Target: DUF86 domain-containing protein from Dyadobacter (possibly a single domain of it): MKNNLGDPERLAHILEAIENIEMFLQNMDFAEFEISKLHLSATERQLEIIGEATASISSDTKLKFPEIEWQPIKRFRNIIAHEYFGVSTQILWGVVRKELPTLKLQIQNAIDHLNR

Starting antibody Fv, numbered sequentially along each chain: VH: QVQLPESGPRLVKPSETLSLTCSVSGESKSDAIYIYTWIRQHPGKGLEWIGNIDQYEFTNYSPSLKTRLTISIDTSKNQFYLRLNSATAADTAVYYCARYWLGYDDETGTLIPKDVWGQGTTVTVSS VL: DIVMTQSPLSLPVTPGEPASISCRSSQSLVDSRGDNLLDWYLQKPGQSPQLLIYLASNRASGVPDRFSGSGSGTYFTLKISRVEAEDVGVYYCMQALQASPTFGQGTKVEIK

This is the structural model for those sequences.
């Protein structure tokens, strides 16, 4: 059952997953990432958690934070299904380096708003 | 409908740069993962993959062309580009652009690849 | 690079008869999920290539039931159960496993 009473916890799960990815990939470049099955798998799992939590957040909460691009975030749970052209590795890295930093700030702001 | 017209000079002099633009028009989904691709076909020959670029600007190039090739993208204009330096007669071909959509069916868990190709443009490299 | 080898390179056919094209890859096309990343394309005369079969055996949208794909690992087959005149053109297999996909040489299907 999806309701907005659980949305703060879902947002906290998103934030924790972003922070886990930051910790996993600290001081790592793409060349190291692309050959590490451990870091690839760990990152994939955290992105899946983010996408699943986003899909569970209520429409009411999504309307409160229109700056967050909720539909693109949902695709994170699907990244591991896309093995065409070997793209999963480069897409994972692109998401982590180019999308997560902005998302982290937006999620933190949303959590702060809901705790007021 | 999604269309991918190729544009650029149809005649290129040897040693100059072959430059093409692919303009992507029509529906683009904000939650999709797109791979933007260049393919060419020499007269009377089969298809040859040239390279691709993704929305995060990662590129992959054919090893035989890598030293002369640059592919770039401007997502704000919905355009991606091909530059092939130091053109020779061997670069004469029909050039296609294509966009691959790597979709996922939530109900079945099945990967559903989709592609759209441009109509192709003939580029001749001649003195 | 994965080399893709098609056979035959030229296939004259009589309408109403079956046709079969094979494609062999220099290494396995099975991905980590067990899917075979092998696609078939048709380029009709004067047209851009169009996807016929994806993941070795799935028909793309709008592709008639007479087209079927099969195979796994390194050997794949495209079959046309009853060839029609509109099926003429060049058929390509393509591996989509690597960042640098590669095409087979093409099989020209024509009415004899």

Every structure and effect on binding here is a computed prediction, presumably a reasonable guess but never a measurement.

## Round 1: light 33

Light Arg33 rests against the target's Ala81. What does Arg33→Leu do?

Result: The mutant scores level with the start and is set aside. Leucine only grazes target residues 80–82, and heavy Tyr104 loses contact with the target's Asn78. Arginine's charge and reach seem dispensable here.

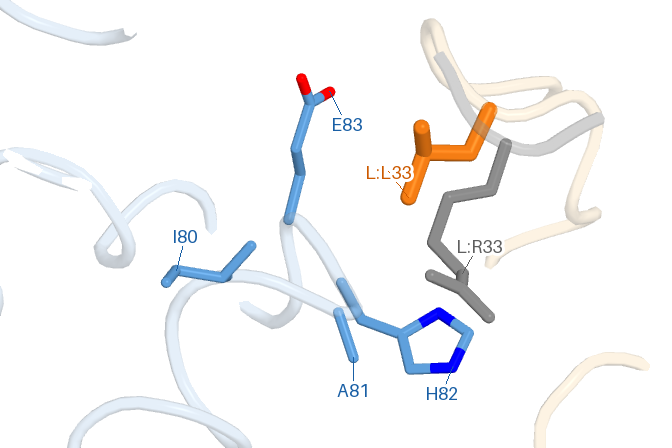
Light Arg33→Leu near target Ile80, Ala81, His82 and Glu83, with the old side chain gray, the new one orange and the target's residues blue. Each close-up shows one of several predicted models, with close polar atoms joined by dashes; a bond that most other predictions lack is treated as absent in the text.

## Round 2: heavy 106 and light 55

Heavy Asp106 has no lasting target contact, while light Leu55 lies against the target's Tyr84. How does heavy Asp106→Asn/light Leu55→Met fare?

Result: The prediction is essentially unchanged, and the start remains the running best. Asn106 brushes the target's Asn78, while Met55 keeps the Tyr84 packing and adds a backbone hydrogen bond to it. Both swaps roughly preserve size, which may explain the tie.

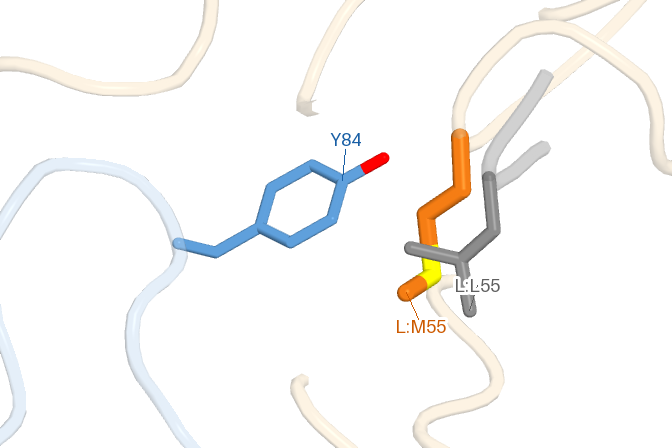
Light Leu55→Met beside target Tyr84.

## Round 3: light 37 and 99

Light Leu37 touches the target's Glu83 and Tyr84, and light Ala99 makes a backbone-to-backbone hydrogen bond with its Phe85. What comes of Leu37→Met/Ala99→His?

Result: The pair outperforms the start in silico and becomes the running best. Met37 keeps only Tyr84. His99 retains the backbone bond, lies against the target's Gly86, and hydrogen-bonds to its Glu34 and the Phe85 backbone. Histidine's longer, polar side chain plausibly helps, though neither mutation is tested alone.

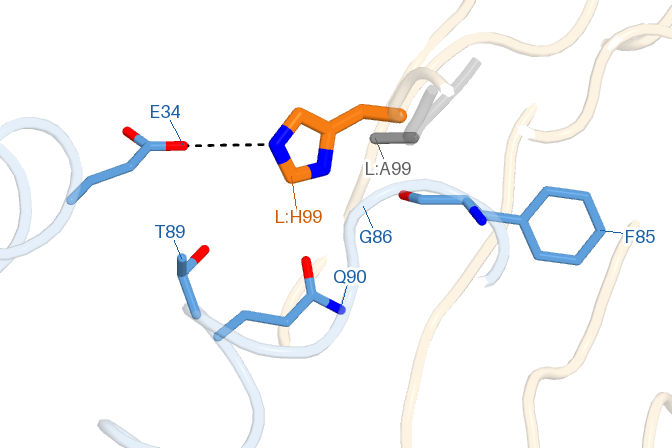
Light Ala99→His with target Glu34, Phe85, Gly86, Thr89 and Gln90.

## Round 4: heavy 58 and light 37

Heavy Phe58 nestles against the target's Phe30, Gln90 and Trp93, and light Met37 against its Tyr84. What about heavy Phe58→Pro/light Met37→Tyr?

Result: This design scores below the running best. Tyr37 touches Glu83 and Tyr84 and hydrogen-bonds to the Glu83 backbone, but Pro58 reaches only Gln90. Losing the aromatic packing is a likely cost, although the tyrosine could share the blame.

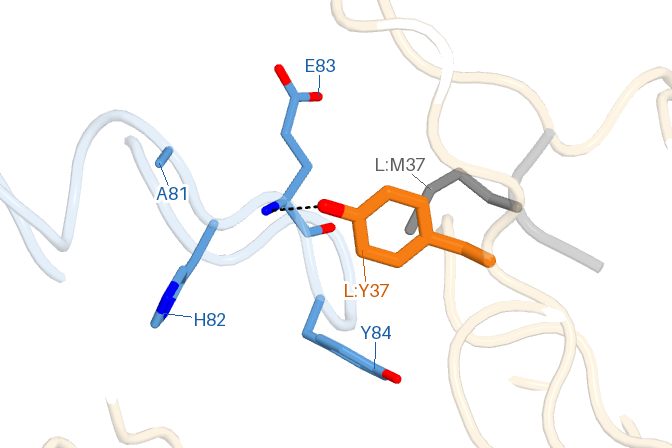
Light Met37→Tyr beside target Ala81, His82, Glu83 and Tyr84.

## Round 5: light 32 and 101

Light Ser32 just brushes the target's Glu83, and light Pro101 sits against its Phe85. Where does Ser32→Phe/Pro101→Gly land?

Result: It comes out behind in the prediction, and the antibody shifts on the target. Phe32 meets the target's Lys37, Leu40 and Glu44, Gly101 makes no lasting contact, and light Met37 leaves Tyr84. Either the new bulk or the lost support for Phe85 could unsettle the fit.

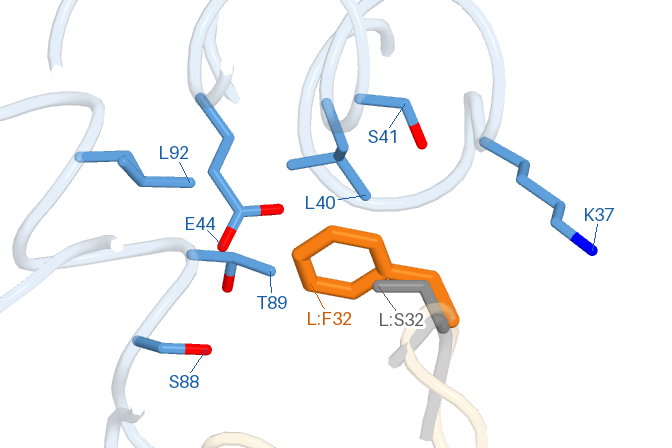
Light Ser32→Phe near target Lys37, Leu40 and Glu44, with the old binder laid onto the new pose.

## Round 6: heavy 106

Heavy Asp106 grazes the target's Arg77 in the running best. What happens with Asp106→Glu?

Result: The mutant underperforms in silico. Glu106 finds no steady partner, and heavy Asp54, Leu102 and Tyr104 lose contacts with the target's Gln90, Tyr84 and Asn78, respectively. Since asparagine was tolerated in round 2, length may matter more than charge here.

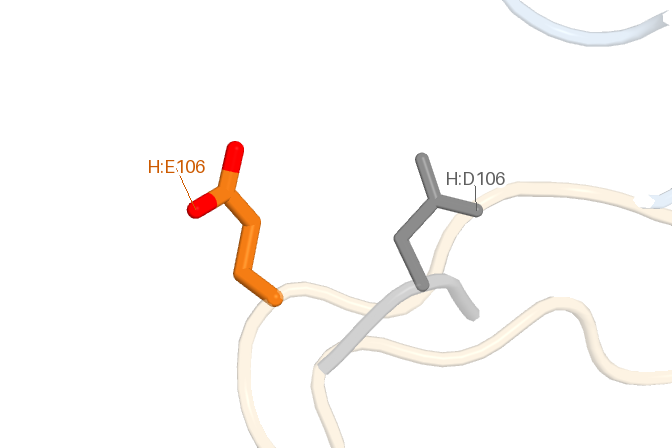
Heavy Asp106→Glu, with the old binder laid onto the new pose and no target residue close enough to draw.

## Round 7: heavy 31 and 56

Heavy Asp31 hydrogen-bonds to the target's Gln71. Heavy Tyr56 covers its Ile91, Gly94, Val95, Lys98 and Glu99, with hydrogen bonds to Arg75, Lys98 and Glu99. How does Asp31→Tyr/Tyr56→Phe compare?

Result: It roughly ties, and the running best stays. Phe56 keeps the packing without the hydrogen bonds, while Tyr31 settles against the target's Pro72, Ile73, Phe76, Val95 and Glu99. New packing may offset the lost bonds, or those bonds may contribute little.

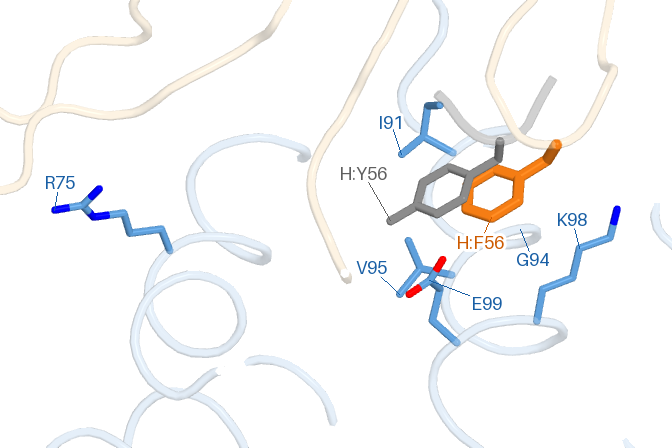
Heavy Tyr56→Phe among target Arg75, Ile91, Gly94, Val95, Lys98 and Glu99.

## Round 8: heavy 111

Heavy Leu111 makes only glancing contact with the target's Ala81 and His82. Does Leu111→Phe change anything?

Result: The design scores about the same and is not kept. Phe111 packs against the target's His82 and Tyr84, so the ring fits, but extra contact brings no predicted advantage.

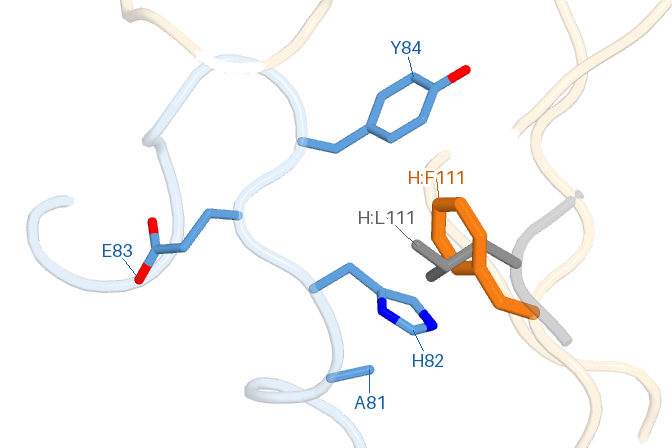
Heavy Leu111→Phe near target Ala81, His82, Glu83 and Tyr84.

## Round 9: heavy 100 and 113

Heavy Tyr100 touches the target's Phe85, and heavy Pro113 its Tyr84. What follows from Tyr100→Phe/Pro113→Val?

Result: The pair comes out ahead in the prediction and is carried forward. Both positions keep their partners. Elsewhere, heavy Asp31 gains a salt bridge to the target's Arg75 and heavy Ile33 reaches its Phe76 and Ile79, while heavy Tyr56 and light His99 lose hydrogen bonds to Arg75 and Phe85, respectively. Dropping a hydroxyl beside Phe85 may suit that nonpolar spot, or replacing proline may let the loop settle.

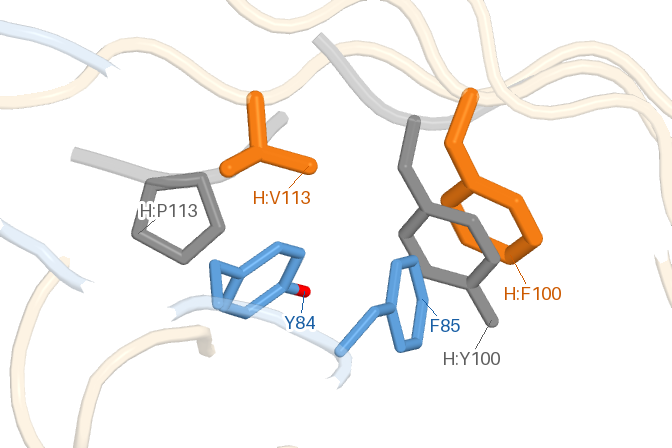
Heavy Tyr100→Phe/Pro113→Val around target Tyr84 and Phe85.

## Round 10: light 32

Light Ser32 now hydrogen-bonds to the target's Glu83 through both backbone and side chain. What is the effect of Ser32→Asp?

Result: The prediction hardly moves, and serine stays. Asp32 has no steady target contact, as might be expected of one acid near another. The serine's bonds apparently count for little.

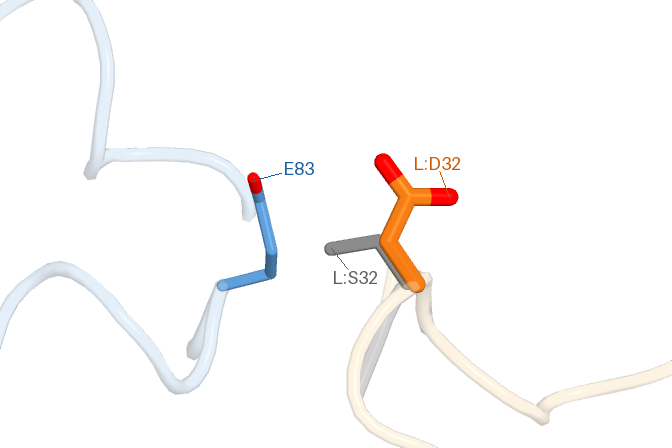
Light Ser32→Asp near target Glu83.

## Round 11: heavy 103 and 113

Heavy Gly103 skims the target's Ile79, and heavy Val113 rests on its Tyr84. How does Gly103→Trp/Val113→Pro do?

Result: It scores far below the running best. Trp103 finds no stable contact, and Pro113 still touches Tyr84. Heavy Ile33 loses the target's Phe76 and Ile79, and heavy Leu102 also loses Ile79. The bulky ring may disturb the loop, and restoring proline may undo round 9's gain; the two effects cannot be separated.

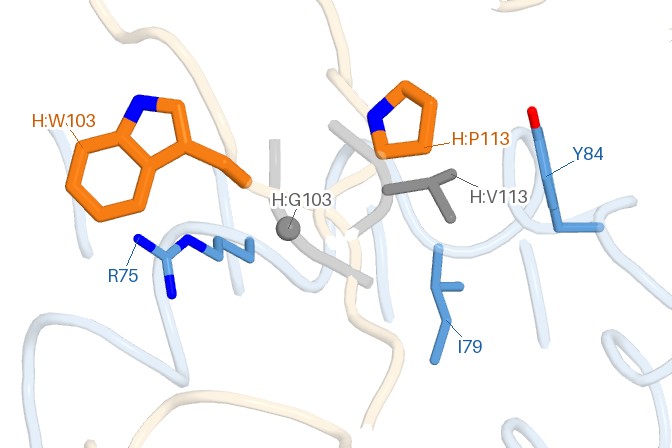
Heavy Gly103→Trp/Val113→Pro with target Arg75, Ile79 and Tyr84.

## Round 12: heavy 54 and 103

Heavy Asp54 hydrogen-bonds to the target's Gln90 and touches its Ile91, while heavy Gly103 skims its Ile79. What does Asp54→Thr/Gly103→Met bring?

Result: The two designs are about even in silico, so neither mutation is kept. Thr54 trades the hydrogen bond for packing on the target's Val87, which heavy Ile35 gives up. Met103 only brushes the target's Arg75 and Ile79, suggesting that a flexible, neutral side chain fits without adding much.

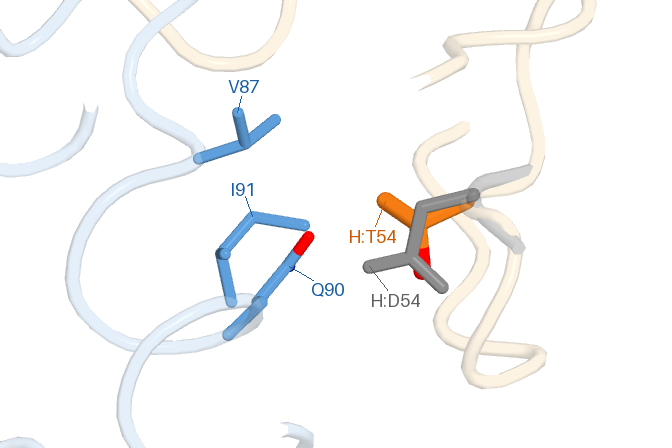
Heavy Asp54→Thr beside target Val87, Gln90 and Ile91.

## Round 13: light 101

Light Pro101 sits against the target's Phe85. How does Pro101→Leu turn out?

Result: Leucine scores above proline and joins the running best. Its partner is still Phe85, but a larger nonpolar side chain probably fills the space beside the ring more fully. That reading also fits round 5, where glycine lost this contact.

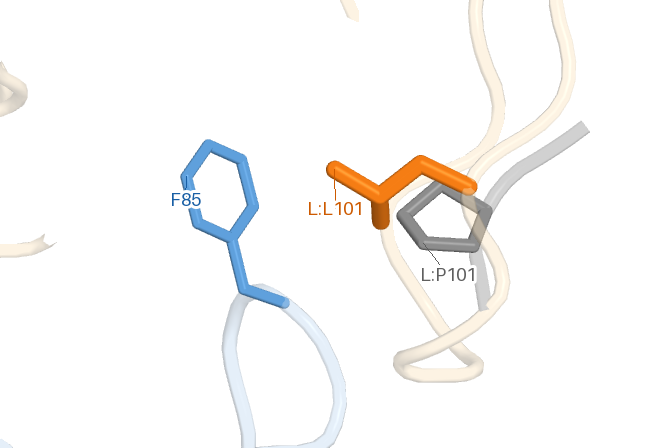
Light Pro101→Leu against target Phe85.

## Round 14: heavy 104

Heavy Tyr104 lies along the target's Asn78 and His82. What does Tyr104→Asp do?

Result: The mutant falls behind in the prediction. Asp104 touches the target's Arg75 and Asn78 and hydrogen-bonds to the latter, but leaves His82. A new polar bond seemingly cannot replace the ring's broad surface.

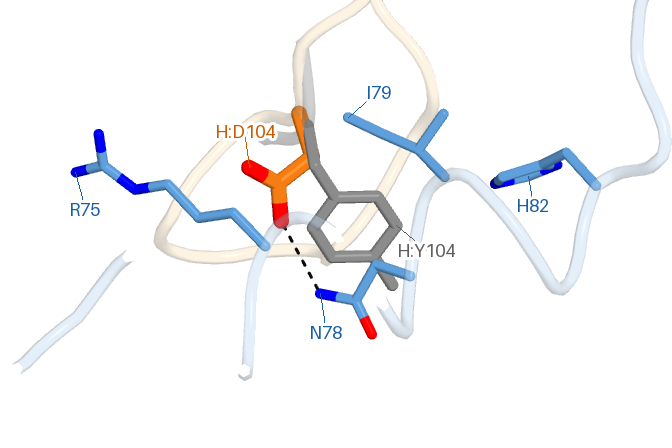
Heavy Tyr104→Asp near target Arg75, Asn78, Ile79 and His82.

## Round 15: heavy 32 and light 35

Heavy Ala32 grazes the target's Phe76, and light Asp35 hydrogen-bonds to its His82. What about heavy Ala32→Pro/light Asp35→Ser?

Result: The pair underperforms in silico. Ser35 keeps the hydrogen bond, while Pro32 has no lasting contact. Heavy Asp106 loses a salt bridge to the target's Arg75, and light Arg33 slips off His82. Proline may strain its loop, or serine may be a poorer partner for histidine.

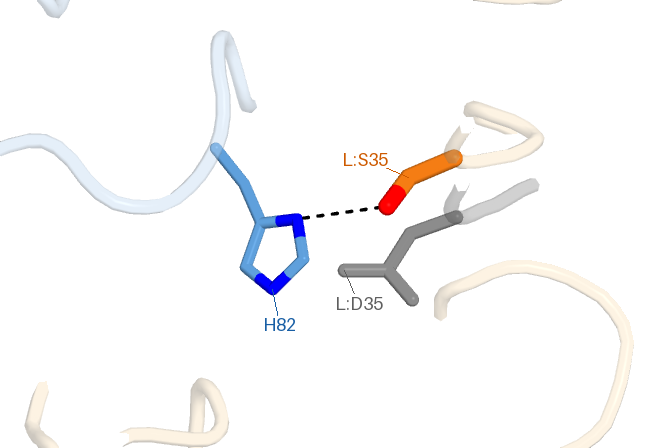
Light Asp35→Ser beside target His82.

## Round 16: heavy 103

Heavy Gly103 is still in faint contact with the target's Ile79. How does Gly103→Asp fare?

Result: It scores below the running best, even though Asp103 forms a salt bridge with the target's Arg75. Heavy Asp31 and Asp106 already pair with that arginine in the running best, so another acid may crowd like charges. That would fit the tolerance of neutral methionine in round 12.

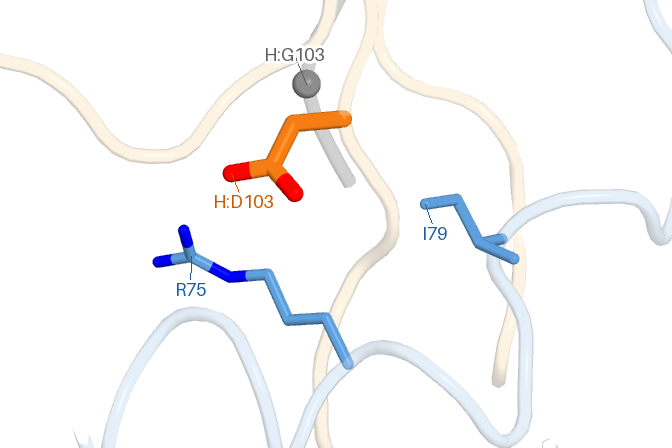
Heavy Gly103→Asp near target Arg75 and Ile79.

## Round 17: light 55

Light Leu55 rests against the target's Tyr84. What does Leu55→Met do on its own?

Result: The prediction is level, and leucine stays. Methionine also packs against Tyr84, so, as round 2 suggested, either nonpolar side chain seems to serve.

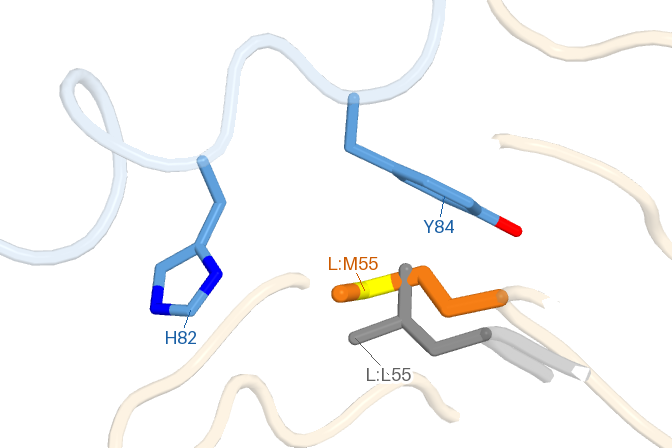
Light Leu55→Met with target His82 and Tyr84.

## What this target wants

The overall best is the round 13 design, carrying heavy Tyr100→Phe/Pro113→Val and light Leu37→Met/Ala99→His/Pro101→Leu. It scores far above the start, with a confidently predicted interface.

Its sequences: VH: QVQLPESGPRLVKPSETLSLTCSVSGESKSDAIYIYTWIRQHPGKGLEWIGNIDQYEFTNYSPSLKTRLTISIDTSKNQFYLRLNSATAADTAVYYCARFWLGYDDETGTLIVKDVWGQGTTVTVSS VL: DIVMTQSPLSLPVTPGEPASISCRSSQSLVDSRGDNMLDWYLQKPGQSPQLLIYLASNRASGVPDRFSGSGSGTYFTLKISRVEAEDVGVYYCMQALQHSLTFGQGTKVEIK

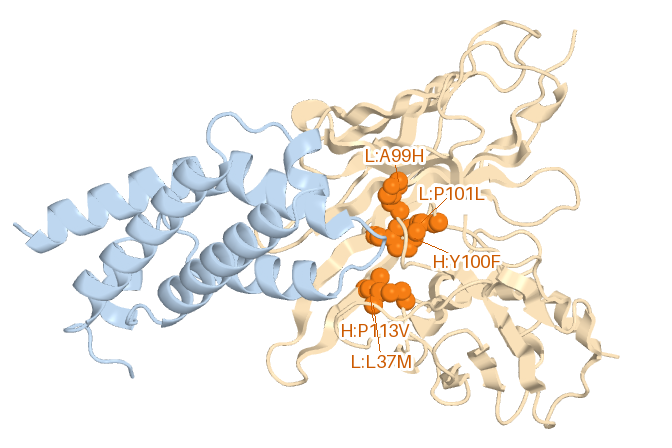
The final complex, with the target pale blue, the binder pale orange and the side chains that differ from the start as orange spheres.

The predictions favor close, mostly nonpolar packing around the target's Tyr84 and Phe85, and every improving round changes residues there. Heavy Phe100 and light Met94 and Leu101 surround Phe85, while light Ala96 bonds to its backbone and light His99 covers neighboring Gly86. Tyr84 takes aliphatic side chains at heavy 102, 111 and 113 and light 37 and 55, plus a hydrogen bond from light Asp39. Leucine at light 101 is the only gain traced to a single mutation.

On the target's helices, the predictions favor keeping aromatic rings: heavy 58 against Phe30 and Trp93, heavy 56 across Ile91 to Glu99, and heavy 104 along Asn78 and His82. Heavy Ile33 adds nonpolar contact with Phe76, Ile79 and Ile91. The target's Arg75 appears well served by heavy Asp31 and Asp106, while light 32 and 33 tolerate some change.

The predictions disfavor new acids at heavy 103 or 104 and a longer one at heavy 106. Tryptophan at heavy 103, proline at heavy 32 or 58, and glycine at light 101 are also suspect, though each appears only alongside another mutation. Here, an added hydrogen bond or salt bridge is a poor guide to predicted binding, and the fit around the target's aromatic rings seems a better one.